A binder to this archaeal copper-binding protein has to cover a chemically mixed surface. The site is mostly loops, with charged aspartates and a lysine set among threonines, prolines and an isoleucine, so a partner must bury nonpolar patches while compensating any polar groups it shields from water.

Target sequence: MKKAAILLALLFLASCAEELPPSPPAPGETTPVQTGQLTEVTIEGFAFNPPVVTIRAGESVRFKNLDRVTHTATGDSFDTGPLASGESKEITFDTPGTYDYICTPHPNMKGKIVVQ

Starting nanobody (VHH): QVQLVESGGRLVQTGGSLRLSCAASGDTFGIRMMGWFRQAPGKEREFVAAIILGLGKIYYADSVAGRFTISRDNAKNTVALQMNSLKPEDTAIYYCAAVARNPSGELTDYWGQGTQVTVSS

Modelled complex:
């Protein structure tokens, strides 16, 4: 049985149009800013609040330290580093899974991010 | 399960140096952190230094930064604390700690029995 080799001209040449700078928004367009959609974990009372959060892949968690002492949120694959009082850091989770973490100076402080 | 055994605590003079060692045994594949904590008489236990094994990051308490160095042996089951420029305020029981998953898969902190360090004036 012979299979004819058909040359498929393909094309990926369509291209990419060059990326232009984004256009300014249209005048008068107002949309609600949904900053309250960020998932926030506060660090207060030597605890992560809430201790368990669930997010979707590609979303972020903001860790905000409300205690007067330095804390971290440290997992196997992410680490906020030291957060002084009032500091925060956002960590993005792209891959579904369960991400346990601790505070390194206070290893009894435990939390969990469930990414769906 | 993880067992931790500290060694090396003793009496030293102010300005002296001392090296502590901690050997981990048992299910050591699950260890995520190893570190040192200390408890002085009448005080709560406080953080000294830690290595985060997956990330390779090292943390120090401000009170010991620049004087103490935490390191891991190539064997991966031992951590050491090199303590230089010792002060009377460094007098404490030093505990080795690890964070690892227990058999049910939950993060658990494990502690050694401690080794006494006394810094005399």
């Amino acid at each position: 049985m012979k299979k004819a080799a058909i040359l498929l001209a393909l094309l990926f040449l369509a291209s990419c149009a060059e990326e232009l700078p984004p256009s300014p928004p249209a005048p008068g367009e107002t949309t609600p800013v949904q900053t309250g959609q960020l998932t926030e974990v506060t660090i207060e009372g030597f605890a992560f609040n809430p201790p368990v959060v669930t997010i979707r892949a590609g979303e972020s968690v903001r860790f905000k330290n409300l205690d007067r002492v330095t804390h971290t949120a440290t997992g196997d694959s992410f680490d906020t580093g030291p957060l002084a009082s009032g500091e925060s850091k956002e960590i993005t989770f792209d891959t579904p899974g369960t991400y346990d973490y601790i505070c390194t100076p206070h290893p009894n402080m435990k939390g969990k991010i469930v990414v769906q | 399960q993880v067992q931790l055994v500290e060694s090396g605590g003793r009496l030293v003079q102010t300005g002296g140096s001392l090296r502590l060692s901690c050997a981990a045994s048992g299910d050591t594949f699950g260890i995520r952190m190893m570190g040192w904590f200390r408890q002085a008489p009448g005080k709560e236990r406080e953080f000294v230094a830690a290595i985060i094994l997956g990330l390779g990051k090292i943390y120090y308490a401000d009170s010991v930064a620049g004087r103490f160095t935490i390191s891991r042996d190539n064997a991966k089951n031992t951590v050491a604390l090199q303590m230089n420029s010792l002060k009377p305020e460094d007098t404490a029981i030093y505990y080795c700690a690890a964070v690892a998953r227990n058999p049910s898969g939950e993060l658990t902190d494990y502690w050694g029995q401690g080794t006494q360090v006394t810094v005399s004036s």

Residues are numbered sequentially along each chain, without an antibody numbering scheme. All structures and outcomes here come from computation, not experiment.

In the starting model, the binder's R32 (CDR1), K57 (CDR2), R101 and D109 (both CDR3) form salt bridges with target D76, D79, D100 and K110, respectively. Framework residues F37, F47 and W111 cover the target loop that holds T104, P105 and P107. Each step makes substitutions in the working design, meaning the best design so far, and is judged against it.

## Step 1: K57R and Y59L

The K57R, Y59L variant is predicted to gain affinity for the target. In CDR2, arginine keeps the salt bridge to target D79 and adds a hydrogen bond to its backbone. Leucine gives up the tyrosine's contacts with target T72 and D79, but stays on P82 and T104 and reaches P105. Either substitution could be responsible, and both enter the working design.

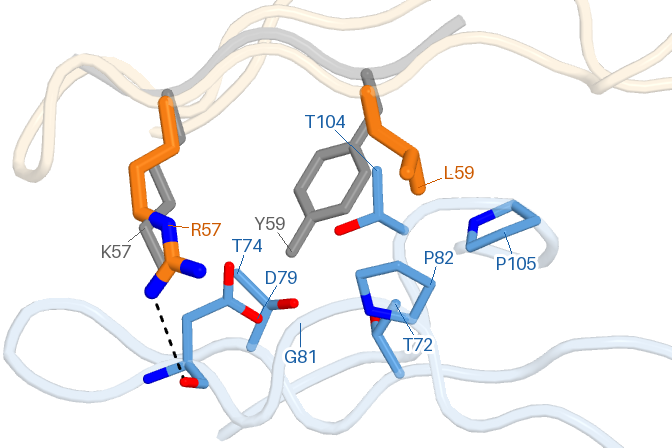
K57R and Y59L beside target D79, P82, T104 and P105, with old side chains in gray, new ones in orange and target residues in blue. The close-ups each come from a single predicted structure, whose polar contacts are dashed; the discussion ignores those that don't recur across predictions.

## Step 2: R57Y

Upon R57Y, the complex is predicted to form far less readily. Tyrosine still lies against target D79, but the salt bridge and backbone hydrogen bond are gone. This aspartate seems to need a positive partner, which a neutral ring cannot supply. The binder keeps R57.

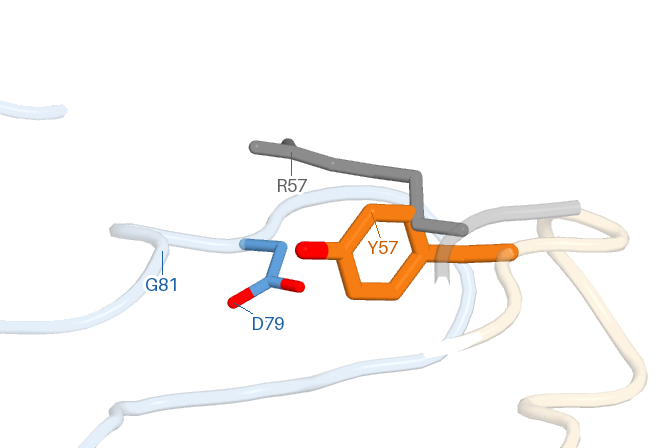
R57Y beside target D79 and G81.

## Step 3: R32K, R57K and V99W

For R32K, R57K and V99W together, the predicted consequence is a large loss of binding. Binder K32 touches target D76 without the arginine's salt bridge, while K57 retains only its salt bridge to target D79. The CDR3 tryptophan extends from target I102 to P107, but binder F37 and L59 lose target P105. The bulky ring may shift the fit, though its effect cannot be separated from that of the lysines. None is kept.

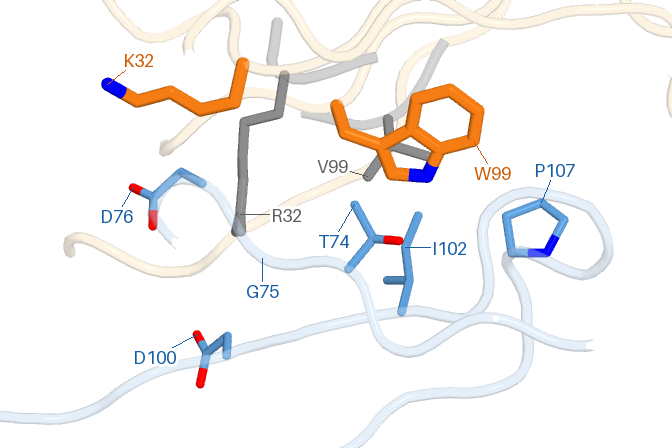
V99W and R32K with target D76, I102 and P107.

## Step 4: R57K, L59D and G105L

The binder carrying R57K, L59D and G105L underperforms the working design in predicted binding. Aspartate abandons the leucine's packing on target P82, T104 and P105 and brings a negative charge near target D79, which probably repels it. Lysine again lacks the backbone hydrogen bond, and binder position 105 only grazes target D100 with either residue. The set is discarded.

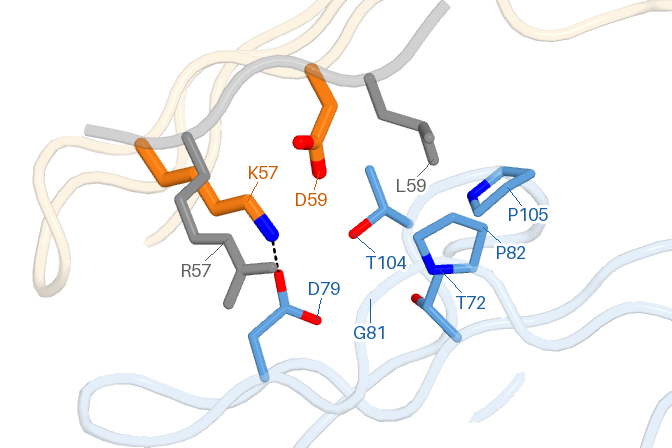
L59D and R57K with target D79, P82, T104 and P105.

## Step 5: L59S

If the binder takes on L59S, its engagement with the target is expected to be impaired. Leucine rests on target P82, T104 and P105, whereas serine makes no lasting contact. As a lone substitution, this suggests that position 59 needs enough nonpolar bulk to reach that patch. Leucine stays.

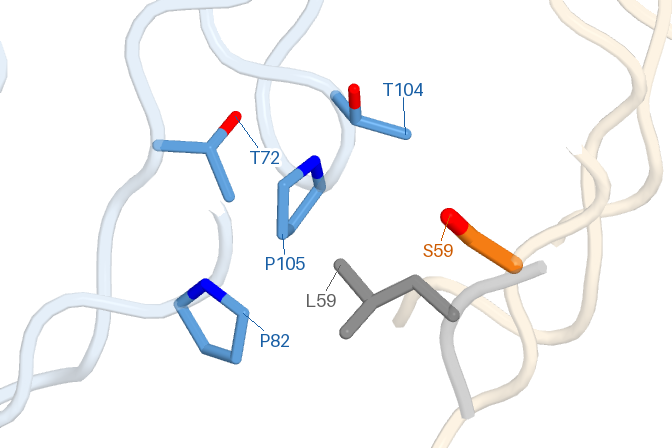
L59S facing target P82, T104 and P105.

## Step 6: D109P

The D109P variant is predicted to gain affinity. Proline keeps this CDR3 position against target P107 but gives up the salt bridge to target K110. Binder E106 now pairs with that lysine, and binder L107 gains contact with target I102. Proline restricts the backbone, so it may favor a loop shape that places these neighbors well. It joins the working design.

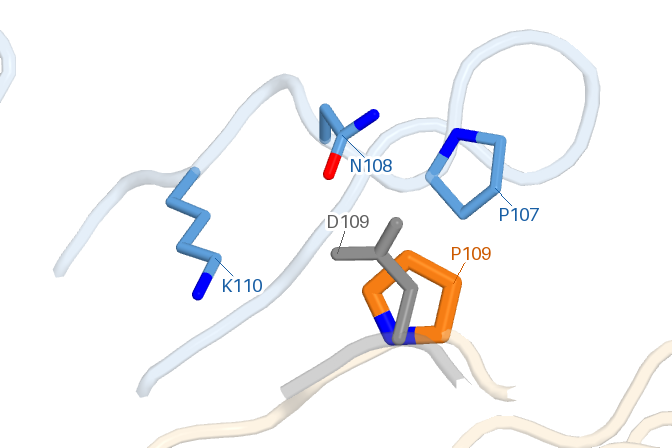
D109P beside target P107, N108 and K110.

## Step 7: R32K, L59M and E106V

Upon R32K, L59M and E106V, the complex is predicted to form about as readily as before. This time lysine preserves the salt bridge to target D76. Methionine covers much the same patch as leucine, exchanging target P82 for T72, and valine replaces the glutamate's salt bridge to target K110 with packing. The effects may each be small or may cancel, and the working design is unchanged.

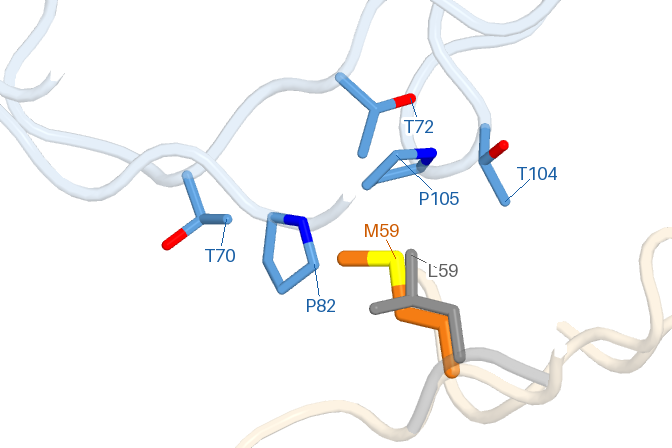
L59M among target T72, P82, T104 and P105.

## Step 8: L59Y and L107F

Combining L59Y and L107F brings a predicted loss in complex formation. Tyrosine leaves target P105 but hydrogen bonds to D79 and the backbone of G81. In CDR3, phenylalanine keeps the leucine's contacts with target D100, Y101, I102 and K110 and adds D76. Meanwhile binder E106 loses its salt bridge, and L55 loses target D79. Those losses may outweigh the additions, but the contacts give no clear explanation. The pair is not adopted at this step.

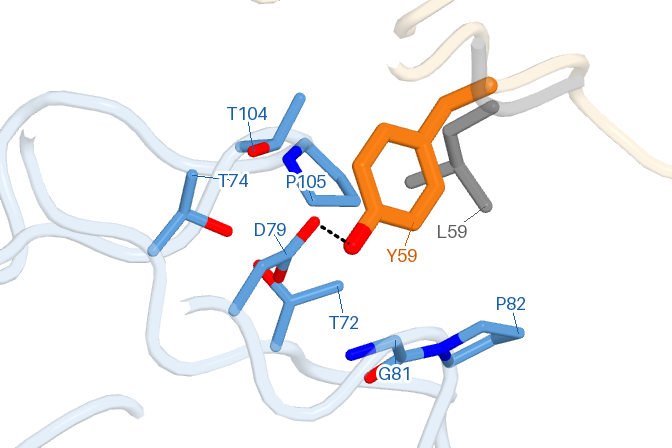
L59Y with target T72, D79, G81, P82 and T104.

## Step 9: R32L, L59Y and L107F

With R32L, L59Y and L107F, the binder outperforms the working design in predicted binding. Only R32L distinguishes this variant from the previous one, so it accounts for the turnaround in this background. Leucine forfeits the salt bridge to target D76 but packs across G75, D76 and I102. Binder R101 also pairs with D76, which may leave nonpolar coverage the more useful job for position 32.

Binder Y59 hydrogen bonds to target D79, and F107 lies on target D100 and I102 with its backbone bonded to K110. All three substitutions are carried forward.

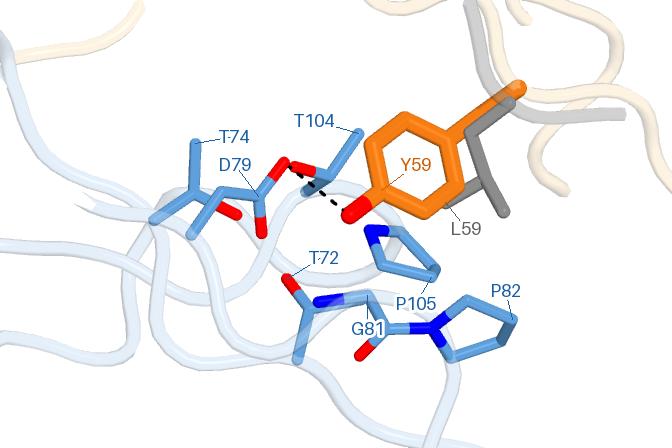
L59Y near target T72, D79, G81 and T104.

## Step 10: G105A, F107S and P109A

If the binder takes on G105A, F107S and P109A, its predicted engagement is severely impaired. Serine holds none of the phenylalanine's contacts, and A109 only brushes target P107, where proline covered P107 and N108. Binder position 105 remains marginal. The salt bridges to target D100 and K110 also disappear, suggesting that CDR3 loosens as a whole. The working design stands.

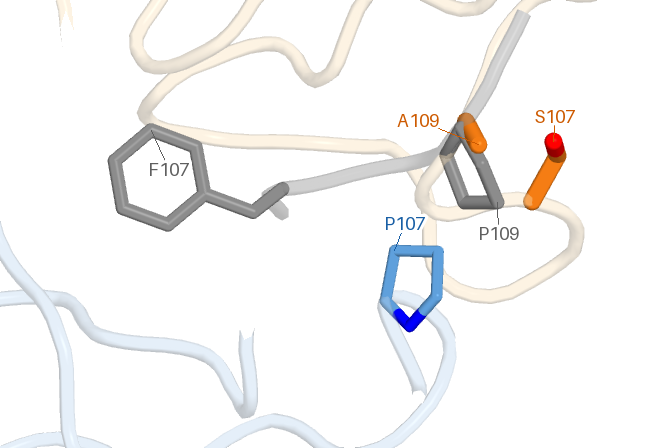
F107S and P109A near target P107, with the old binder laid onto the new pose.

## Step 11: L32G, M33D and F107I

The L32G, M33D, F107I variant is predicted to lose much of its affinity. It has no reliably modelled position on the target, so only the old contacts offer clues. Glycine removes the side chain covering target G75, D76 and I102, aspartate puts a charge where methionine meets target T104, and isoleucine reshapes the contact with target D100 and I102. Any of these could contribute, and none is kept.

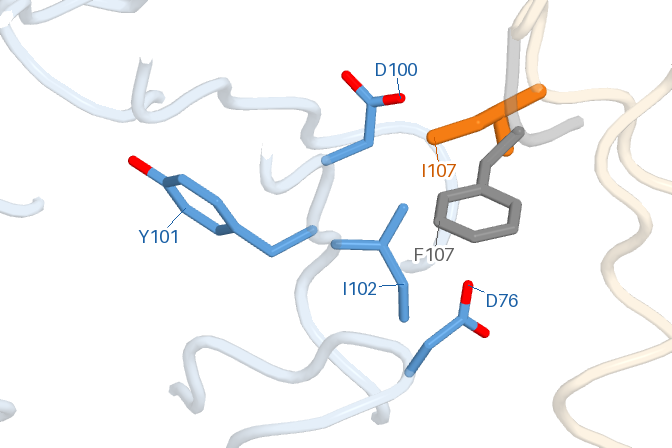
F107I with target D76, D100, Y101 and I102, the variant being laid onto the earlier design's pose.

## Step 12: L55M

Upon L55M, the complex is expected to form about as readily. Both CDR2 side chains lie on target S77 and F78. Methionine also reaches target D79, while binder L32 loses target D76. The position appears to accept either of these similarly sized nonpolar residues, and leucine is retained.

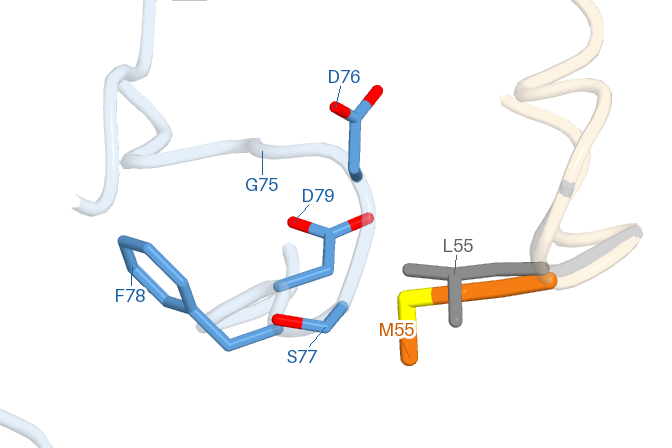
L55M alongside target S77, F78 and D79.

## Step 13: P109F

The computed consequence of P109F is a loss of binding. Phenylalanine still meets target P107 but no longer N108, and binder E106 loses its salt bridge to target K110. A larger nonpolar surface apparently cannot replace the compact fit of proline, which stays.

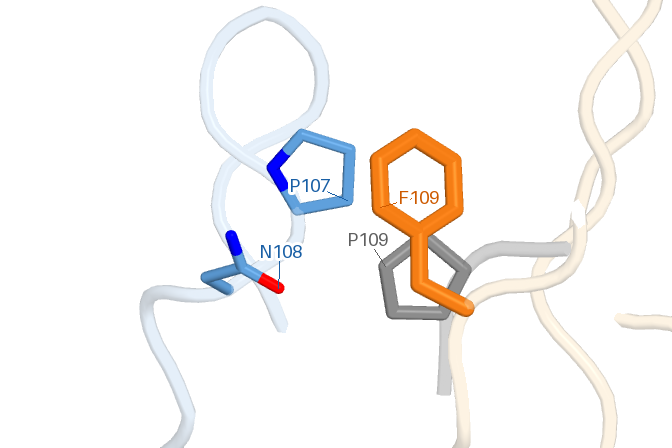
P109F beside target P107 and N108.

## Step 14: Y59F and V99S

The binder carrying Y59F and V99S falls short of the working design in predicted binding. Phenylalanine occupies much the same patch as tyrosine but has no hydroxyl to bond with target D79. Binder position 99 is at the fringe of target I102 with either residue, so serine might act through the shape of CDR3. The missing hydrogen bond is a plausible cause, though not an isolated one. Neither substitution is kept.

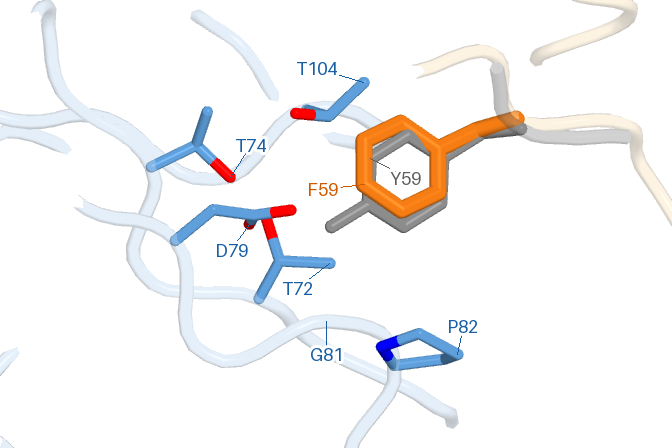
Y59F with target T72, D79, G81, P82 and T104.

## Step 15: P109D

If the binder takes on P109D, its engagement is predicted to be greatly impaired. The proline's packing on target P107 and N108 gives way to a complex that cannot be modelled with confidence. Aspartate was compatible with the earliest designs, so the binder may have come to depend more on proline as other positions changed. No new contacts are available to confirm this. Proline remains.

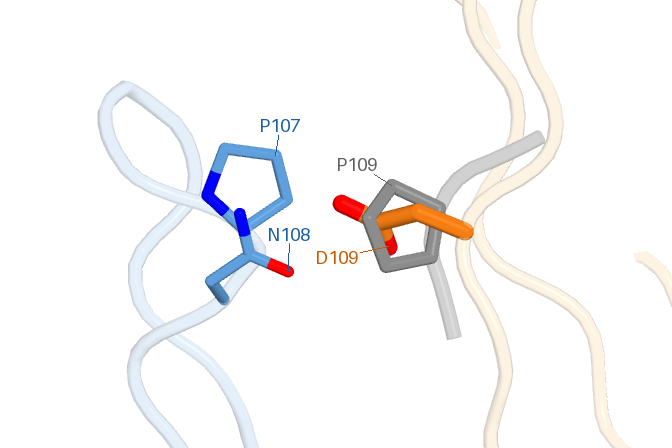
P109D near target P107 and N108, with the variant laid onto the earlier design's pose.

## Step 16: P109N

The P109N variant is predicted to roughly keep the affinity of the working design. Asparagine stays on target P107 and hydrogen bonds to N108 and K110. These bonds may offset the loss of binder E106's salt bridge and of F107's contacts with target I102 and K110. A neutral amide thus offers an alternative here, but the working design keeps proline.

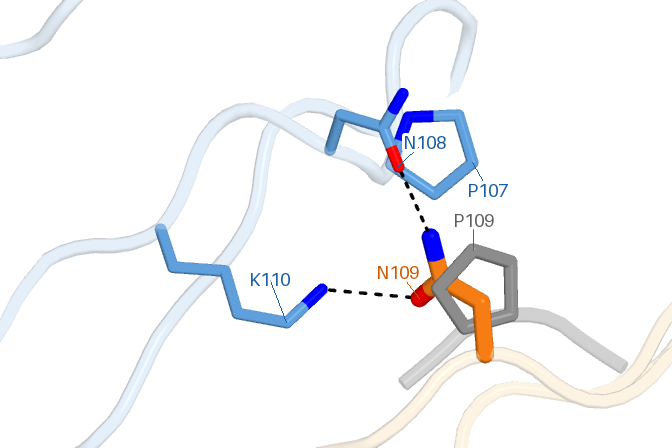
P109N with target P107, N108 and K110.

## Step 17: L32F, I52V and Y59S

Upon L32F, I52V and Y59S, the modelled complex forms far less readily. Phenylalanine adds target T74 to the leucine's contacts, and valine touches T74 as isoleucine does. Serine loses the tyrosine's packing and its hydrogen bond to target D79, scarcely reaching T104. Given step 5, serine is the likeliest cause, though the other two may contribute. All are dropped.

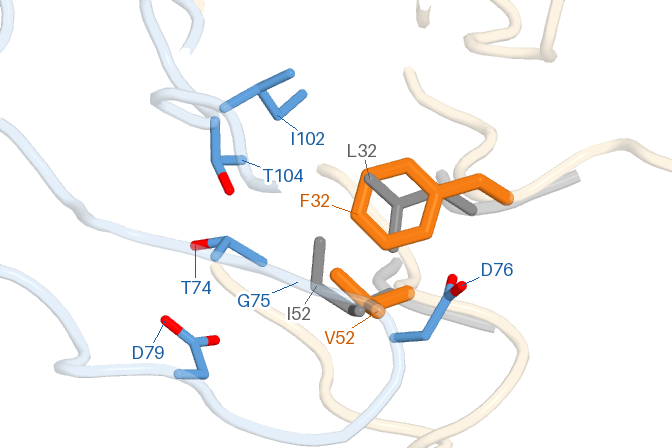
L32F and I52V with target T74, G75, D76 and I102.

## Step 18: A50E, I52F and R101L

Together, A50E, I52F and R101L bring a large predicted loss of binding, with no dependable placement on the target. Leucine cannot make the arginine's salt bridges to target D76 and D100. Glutamate may bury a charge near target T104, and phenylalanine may crowd target T74. These explanations cannot be separated, and the set is not kept.

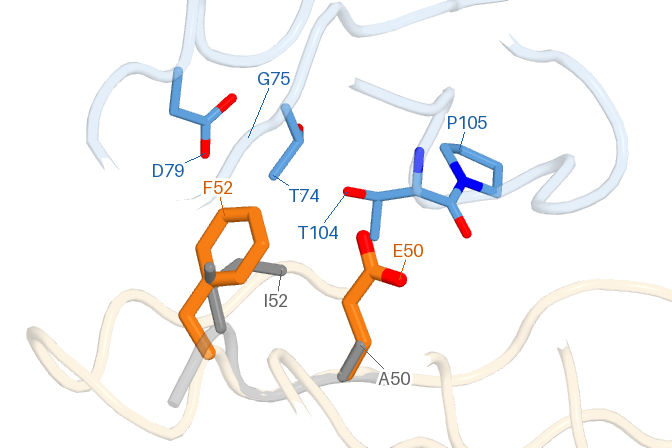
I52F and A50E near target T74 and T104, with the variant laid onto the earlier design's pose.

## The final design and what the target favors

The best design overall comes from step 9 and is predicted to bind far better than the start. It carries R32L, K57R, L107F and D109P, with position 59 back at its original tyrosine.

Final sequence: QVQLVESGGRLVQTGGSLRLSCAASGDTFGILMMGWFRQAPGKEREFVAAIILGLGRIYYADSVAGRFTISRDNAKNTVALQMNSLKPEDTAIYYCAAVARNPSGEFTPYWGQGTQVTVSS

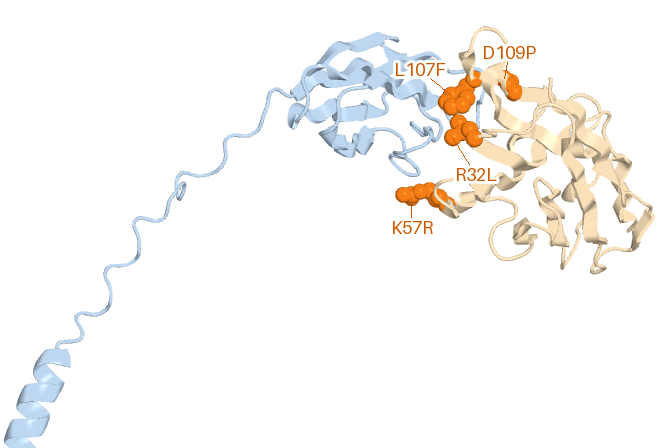
The whole final complex, with the target in pale blue, the binder in pale orange and the side chains that differ from the start as orange spheres.

The predictions favor selective charge pairing. The clearest case is binder R57 against target D79. Binder R101 bridges target D76 and D100, and E106 meets target K110, although neither is tested alone. At binder position 32, leucine reaching target I102 does better than a salt-bridging arginine, at least alongside Y59 and F107.

They also favor substantial packing around target T104. Binder position 59 suits tyrosine, leucine or methionine, next to the contacts made by M33 and framework F37 and F47. Position 55 takes leucine or methionine. In CDR3, the better designs have leucine or phenylalanine at 107, and position 109 suits proline or asparagine against target P107 and N108.

The substitutions to avoid on direct predicted evidence are tyrosine at binder position 57, serine at 59, and aspartate or phenylalanine at 109. With less certainty, because they occur only in combinations, the predictions also disfavor new acidic residues at 33, 50 or 59, very small residues at 32 or 107, and removal of the charge at 101.